The starting design is an 81-residue minibinder with three helices, modelled against ribosome-binding factor A from Bradymonadales. Its third helix makes most of the contacts, supported by the other two and by the loop that precedes it.

Target sequence: MAHSKRGYKRSTRVAQQLHEVIAMLLLSDVDDPRVQKVQVISVEVSPDLTNAKIFYVMLDQREADPKTQAGLERIEGYLKHEIGKQLDLRYMPHLTFIYDESVERGRHMDELLSNLDIPEEDV

Starting binder: GDEEVKRIVRRMRRELRRFARLIKRDYRAAEEALAEARIELKSAARSFSYRDLTPSQLELLRLYILISELYAGVRAKRRAQ

Predicted structure:
Amino acid sequence: MAHSKRGYKRSTRVAQQLHEVIAMLLLSDVDDPRVQKVQVISVEVSPDLTNAKIFYVMLDQREADPKTQAGLERIEGYLKHEIGKQLDLRYMPHLTFIYDESVERGRHMDELLSNLDIPEEDV
Amino acid sequence: GDEEVKRIVRRMRRELRRFARLIKRDYRAAEEALAEARIELKSAARSFSYRDLTPSQLELLRLYILISELYAGVRAKRRAQ
Repeated sequence: MAHSKRGYKRSTRVAQQLHEVIAMLLLSDVDDPRVQKVQVISVEVSPDLTNAKIFYVMLDQREADPKTQAGLERIEGYLKHEIGKQLDLRYMPHLTFIYDESVERGRHMDELLSNLDIPEEDV
Repeated sequence: GDEEVKRIVRRMRRELRRFARLIKRDYRAAEEALAEARIELKSAARSFSYRDLTPSQLELLRLYILISELYAGVRAKRRAQ
């Protein structure tokens, strides 16, 4: 129990930071039309910080696109370089891009909505 | 400047209630509203540097991520129909 608490905290924080940096890089710095419609929806980092799964969808498509997948893989080196400049990571995790239009995304939305701090008015 | 970022953040936080109501009533309308919000947040965030984010800029980026997750969720719900 206590033996892995620091690992969970670090991997969760790294996952959040990776999500933020990658989202920012994809919105500002990439002109490749194969990846321009990519939306990163979540990042999972292994407890040992060696692997990061980058789950994504596309804005106007409902199915995986090999061209988009290849585009993401082609810019992996660029992304790692920029991540290294903006985050203080001891080791750069391997990035794996995973297309995810699963039903789990709808369940994740339901959880996000239930946790939003939206005040109800009692007037 | 950072004042404009603060204004966008404040407005978008108020809009979260409207988005939540739309999601419950009309996935098509929710998708359209979230798409518009996403574009606005994306445009505001284009000039940010992650290393040097102000607190307001970080909040805007986190809103962009949240809105993007809601957008993906609405699309997933529409796909199931």

The loop and the beginning of helix 3 sit around target E20 and M24, while the rest of that helix reaches target L59, M109 and L112. All structures and binding outcomes here are computed predictions, not measurements. Each step makes one change to the template, meaning the best design so far.

## Step 1: A45G

Binder A45, in helix 2, rests against target L27. With A45G, the prediction is about level with the template. Glycine only grazes L27, so the lost methyl group probably contributes little.

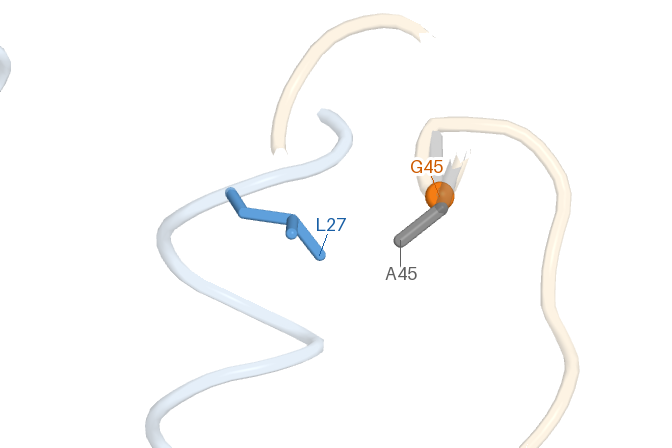
A45G beside target L27, with the old side chain gray, the new one orange and target residues blue. The close-ups each come from a single predicted structure, whose polar contacts are dashed; the text counts only contacts that most of the models share.

## Step 2: Y50R

Y50R replaces a loop tyrosine that hydrogen-bonds to target E20 and lies against V21, M24, Q86 and L87. It comes out roughly even. Arginine instead reaches target L25 and forms a salt bridge with D29, which may compensate.

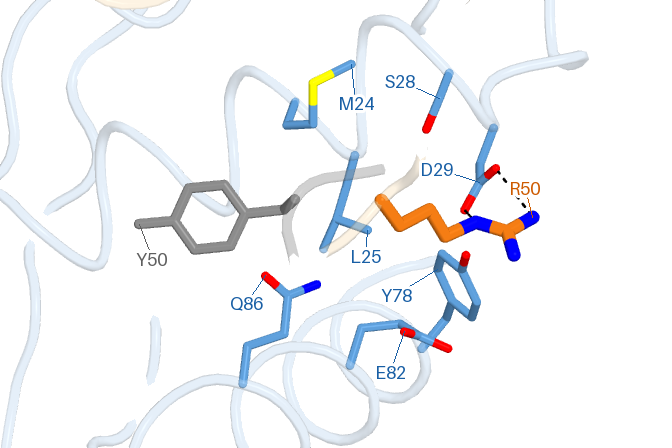
Y50R near target L25, D29 and Q86, with the old binder overlaid on the new pose.

## Step 3: R51Y

Next along the loop, R51Y replaces an arginine that touches target Q86 and hydrogen-bonds to the K85 backbone. The prediction hardly moves. Tyrosine merely brushes Q86, suggesting that the bond is dispensable.

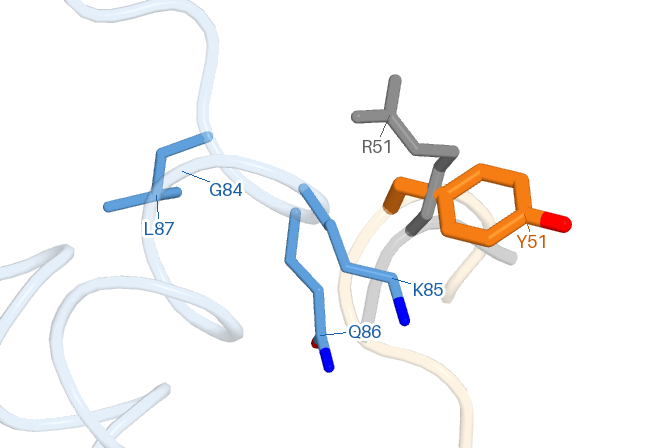
R51Y beside target K85 and Q86.

## Step 4: Y50Q

Y50Q puts a small amide in place of the ring lying by target E20 and M24. The variant keeps pace with the template. Glutamine finds no lasting partner, but binder F48 and L53 now meet target M24, perhaps covering for the ring.

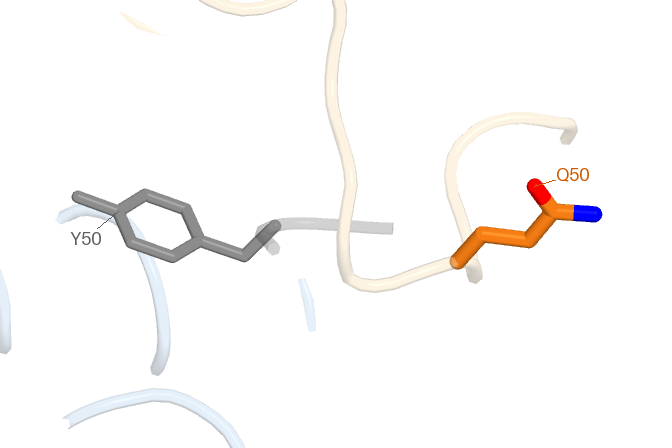
Y50Q, with the old binder overlaid on the new pose.

## Step 5: L70F

In helix 3, binder L70 sits against target L112 and L113. L70F comes out neither ahead nor behind. Phenylalanine also reaches target M109 and L116, but leucine apparently serves this hydrophobic patch well enough.

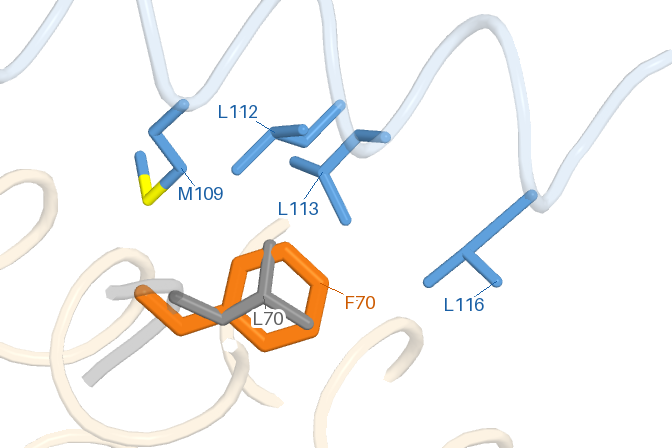
L70F among target M109, L112, L113 and L116.

## Step 6: L61Y

Binder L61, early in helix 3, touches target E20. L61Y comes out behind in the prediction. The new ring contacts target M24 and L27 and hydrogen-bonds to S28, while binder Y50 loses its hold on target E20 and V21. The added bulk may displace the neighbouring loop.

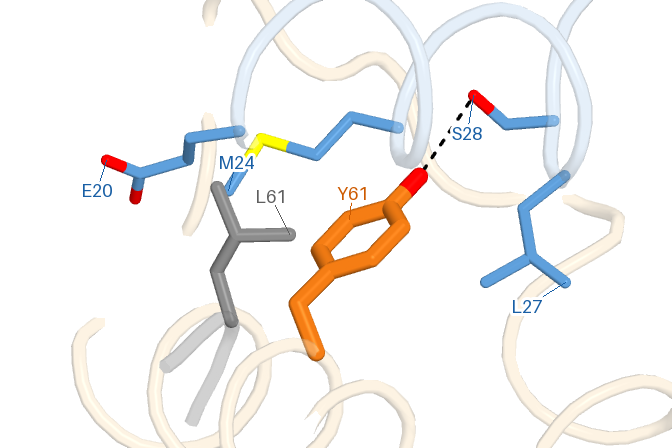
L61Y with target E20, M24, L27 and S28.

## Step 7: Y50F

Y50F removes just the hydroxyl that bonds to target E20. This variant falls behind the template. The ring keeps target V21, M24 and Q86 but leaves E20 for L25 and E82. Since arginine and glutamine are tolerated without the E20 bond, the cost may lie in having a wholly nonpolar side chain here.

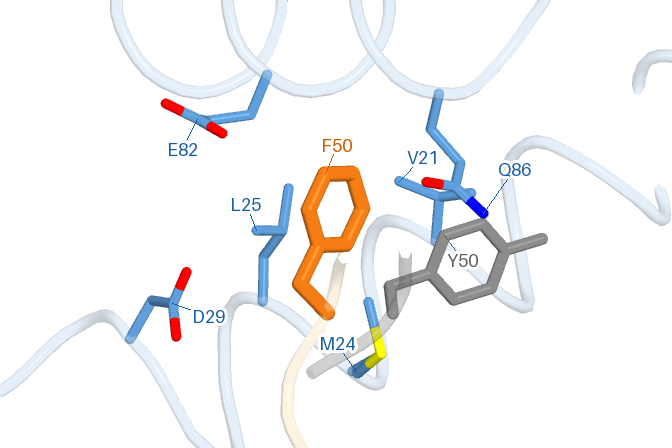
Y50F near target V21, M24, L25 and E82, with the old binder overlaid on the new pose.

## Step 8: R79Q

Late in helix 3, binder R79 forms a salt bridge with target E101 and lies against target R62, hydrogen-bonding to its backbone. R79Q comes out ahead in the prediction and becomes the template. Glutamine stays against target R62, bonding through its own backbone, and the salt bridge disappears. Removing a positive charge beside that arginine may outweigh the loss.

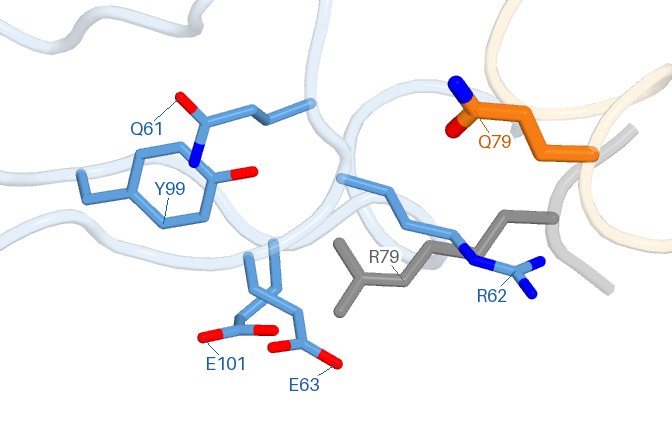
R79Q near target R62 and E101.

## Step 9: Y50F

Y50F is now made alongside R79Q, again deleting the hydroxyl that meets target E20. It lands far behind. Phenylalanine retains only target M24, and binder L61 also loses touch with target E20, so this end of the interface seems to loosen.

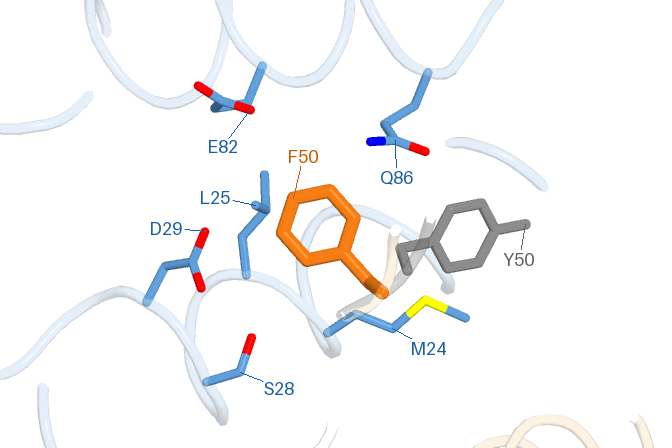
Y50F near target M24 and Q86, with the old binder overlaid on the new pose.

## Step 10: R62D

The binder's own R62, in helix 3, forms a salt bridge with target E20, and R62D reverses its charge. The prediction puts it far behind the template. Two carboxylates now sit close together, so repulsion probably replaces attraction.

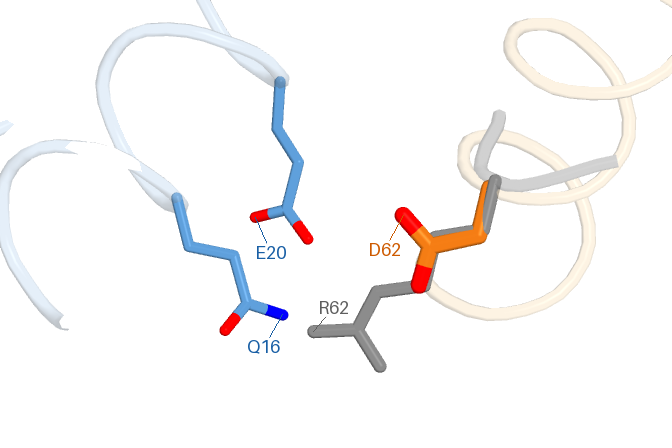
Binder R62D beside target Q16 and E20.

## Step 11: Y50M

Y50M swaps the tyrosine bonded to target E20 for a flexible, nonpolar chain. It comes out behind by a wide margin. Methionine touches target V21, M24, L25 and Q86 but not E20. As with phenylalanine, hydrophobic contact alone appears insufficient.

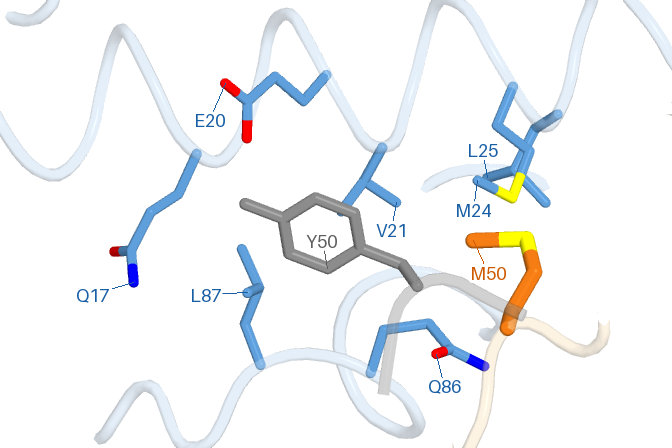
Y50M among target E20, V21, M24, L25 and Q86.

## Step 12: R38I

Binder R38, in helix 2, hydrogen-bonds to target Q39. R38I moves ahead in the prediction and joins R79Q in the template. Isoleucine settles against target L59, a natural hydrophobic partner. Binder E31 also gains a salt bridge with target R62, and binder K42 a bond to the target Q36 backbone, so better seating of the whole helix may contribute.

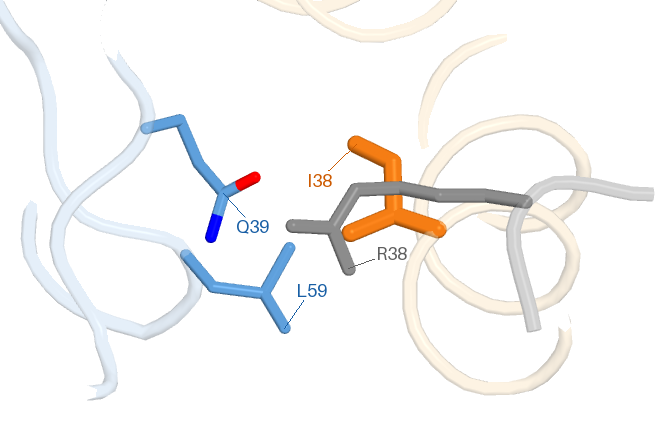
R38I with target Q39 and L59.

## Step 13: I65S

In helix 3, binder I65 lies across target H19, E20 and A23. I65S drops far behind. Serine scarcely reaches the target helix, and binder Y64 slips off target L27. Isoleucine's branched hydrocarbon probably fills space that a small polar group cannot.

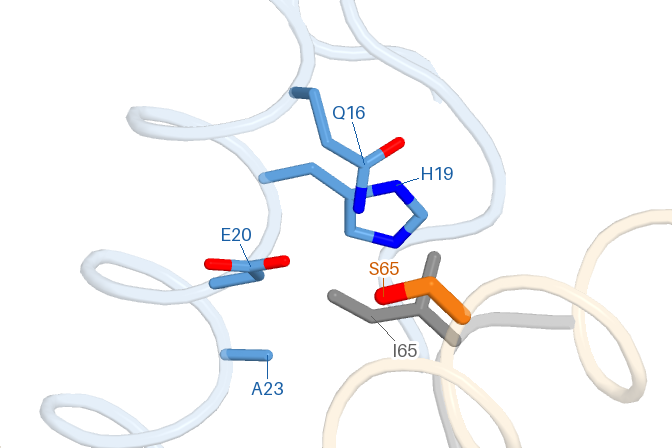
I65S facing target Q16, H19, E20 and A23.

## Step 14: R17F

Binder R17, in helix 1, leans on target I118. R17F leaves the prediction essentially unchanged. The ring keeps I118 and adds target P119, but extra contact with this loop seems to matter little.

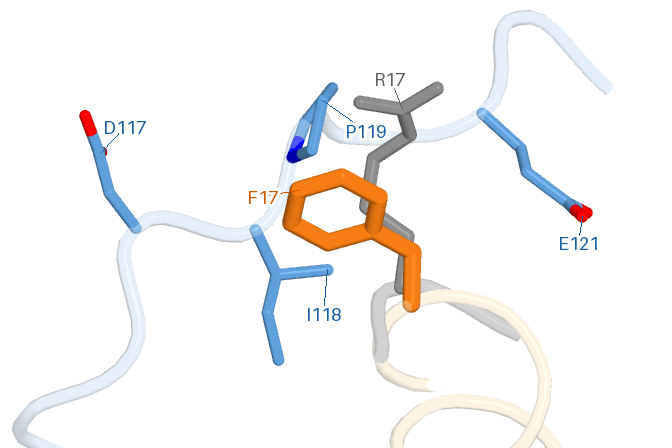
R17F beside target I118 and P119.

## Step 15: R51K

In the current template, binder R51 sits against the likewise positive target K85. R51K finishes about level. Lysine bonds to the K85 backbone and touches target Q86, contacts that already looked dispensable with R51Y.

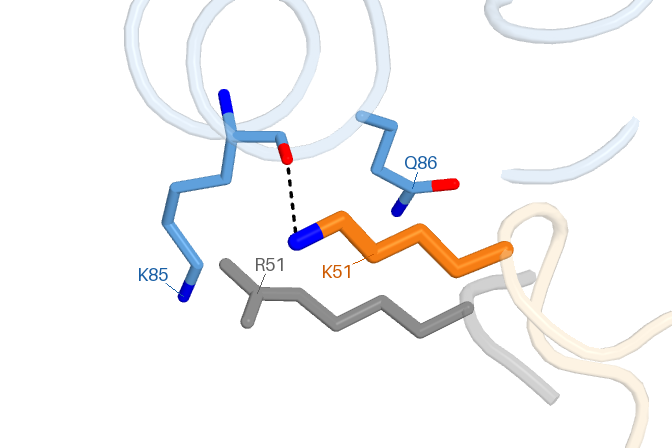
R51K with target K85 and Q86.

## Step 16: Y64H

Binder Y64, in helix 3, covers target L27 and hydrogen-bonds to Q39. The prediction barely separates Y64H from the template. Histidine preserves both interactions, plausibly because it too is a ring with a polar group.

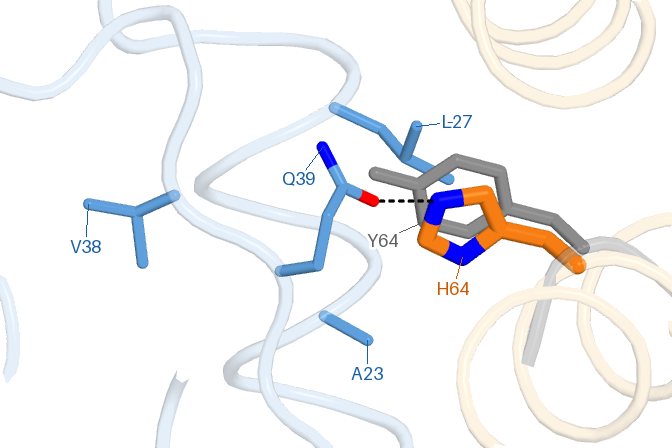
Y64H near target L27 and Q39.

## Step 17: R51E

R51E reverses the charge of the binder arginine beside target K85. The result is close to a tie. Glutamate forms no salt bridge with K85 and only skims target Q86, which suggests that charge matters little here.

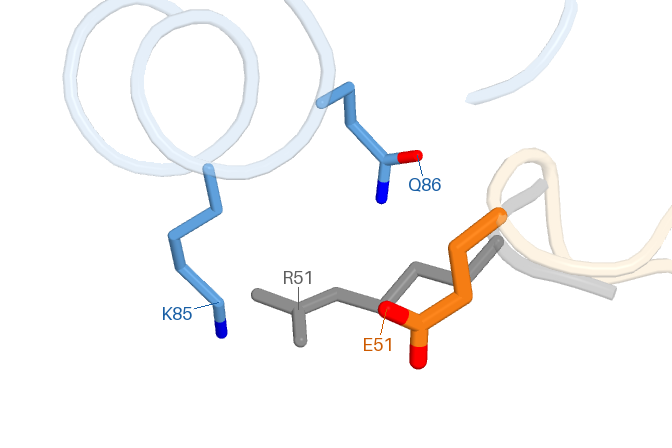
R51E near target K85 and Q86.

## Step 18: A45L

Binder A45 now makes only glancing contact with target M24, L27 and S28. A45L comes out ahead in the prediction and is carried forward. Leucine nestles against both M24 and L27, probably bridging a hydrophobic gap that alanine and glycine are too short to fill.

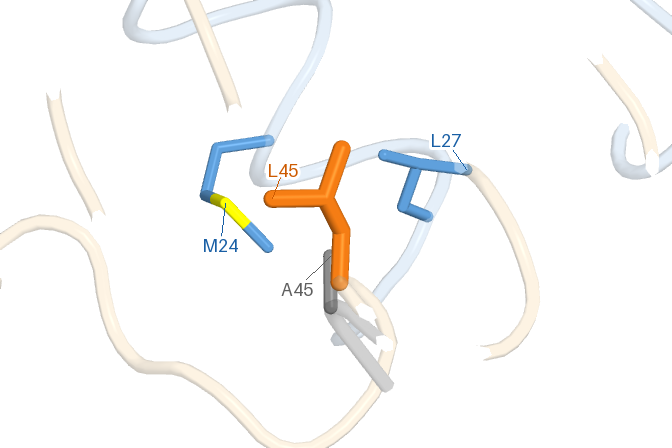
A45L against target M24 and L27.

## Step 19: Q79A

By now, binder Q79 has no persistent contact with the target. Q79A comes out about even, so glutamine stays. Alanine has no stable partner either, which suggests that the earlier gain came from removing arginine.

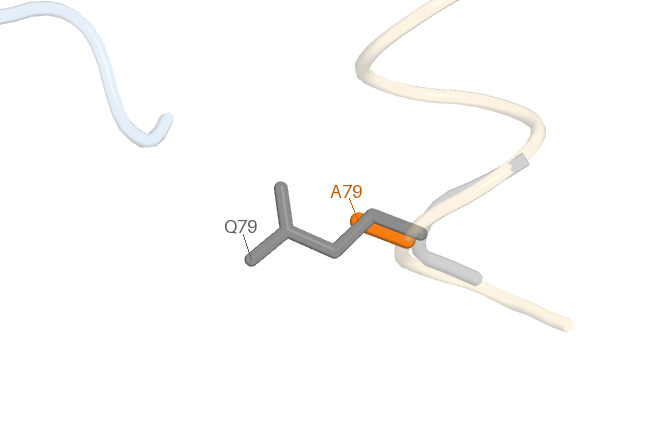
Q79A on the binder.

## The final template

The best design carries R38I+A45L+R79Q. It comes out far ahead of the start in the prediction, with a confidently modelled interface.

Final binder: GDEEVKRIVRRMRRELRRFARLIKRDYRAAEEALAEAIIELKSALRSFSYRDLTPSQLELLRLYILISELYAGVRAKRQAQ

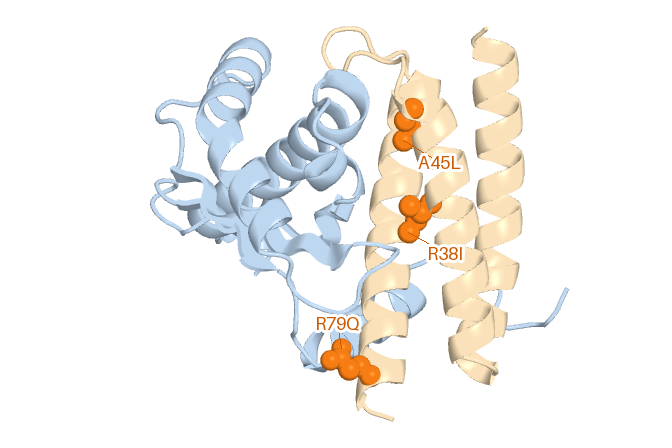
The final complex, with the target pale blue, the binder pale orange and the side chains of R38I+A45L+R79Q as orange spheres.

## What this target wants

The predictions favor aliphatic side chains at three binder positions: isoleucine at 38 against target L59, leucine at 45 against target M24 and L27, and isoleucine at 65 against target H19 and E20. Around target E20, they also favor a positive charge at binder 62, leucine over tyrosine at 61, and a side chain that can hydrogen-bond at 50. Tyrosine serves there, as do arginine and glutamine in the starting design.

Elsewhere the binder has more freedom. Position 64 accepts tyrosine or histidine, 70 accepts leucine or phenylalanine, and 17 and 51 tolerate the changes tried. For predicted binding, avoid a negative charge at 62, a small polar residue at 65, a purely nonpolar one at 50, and arginine at 79 beside target R62.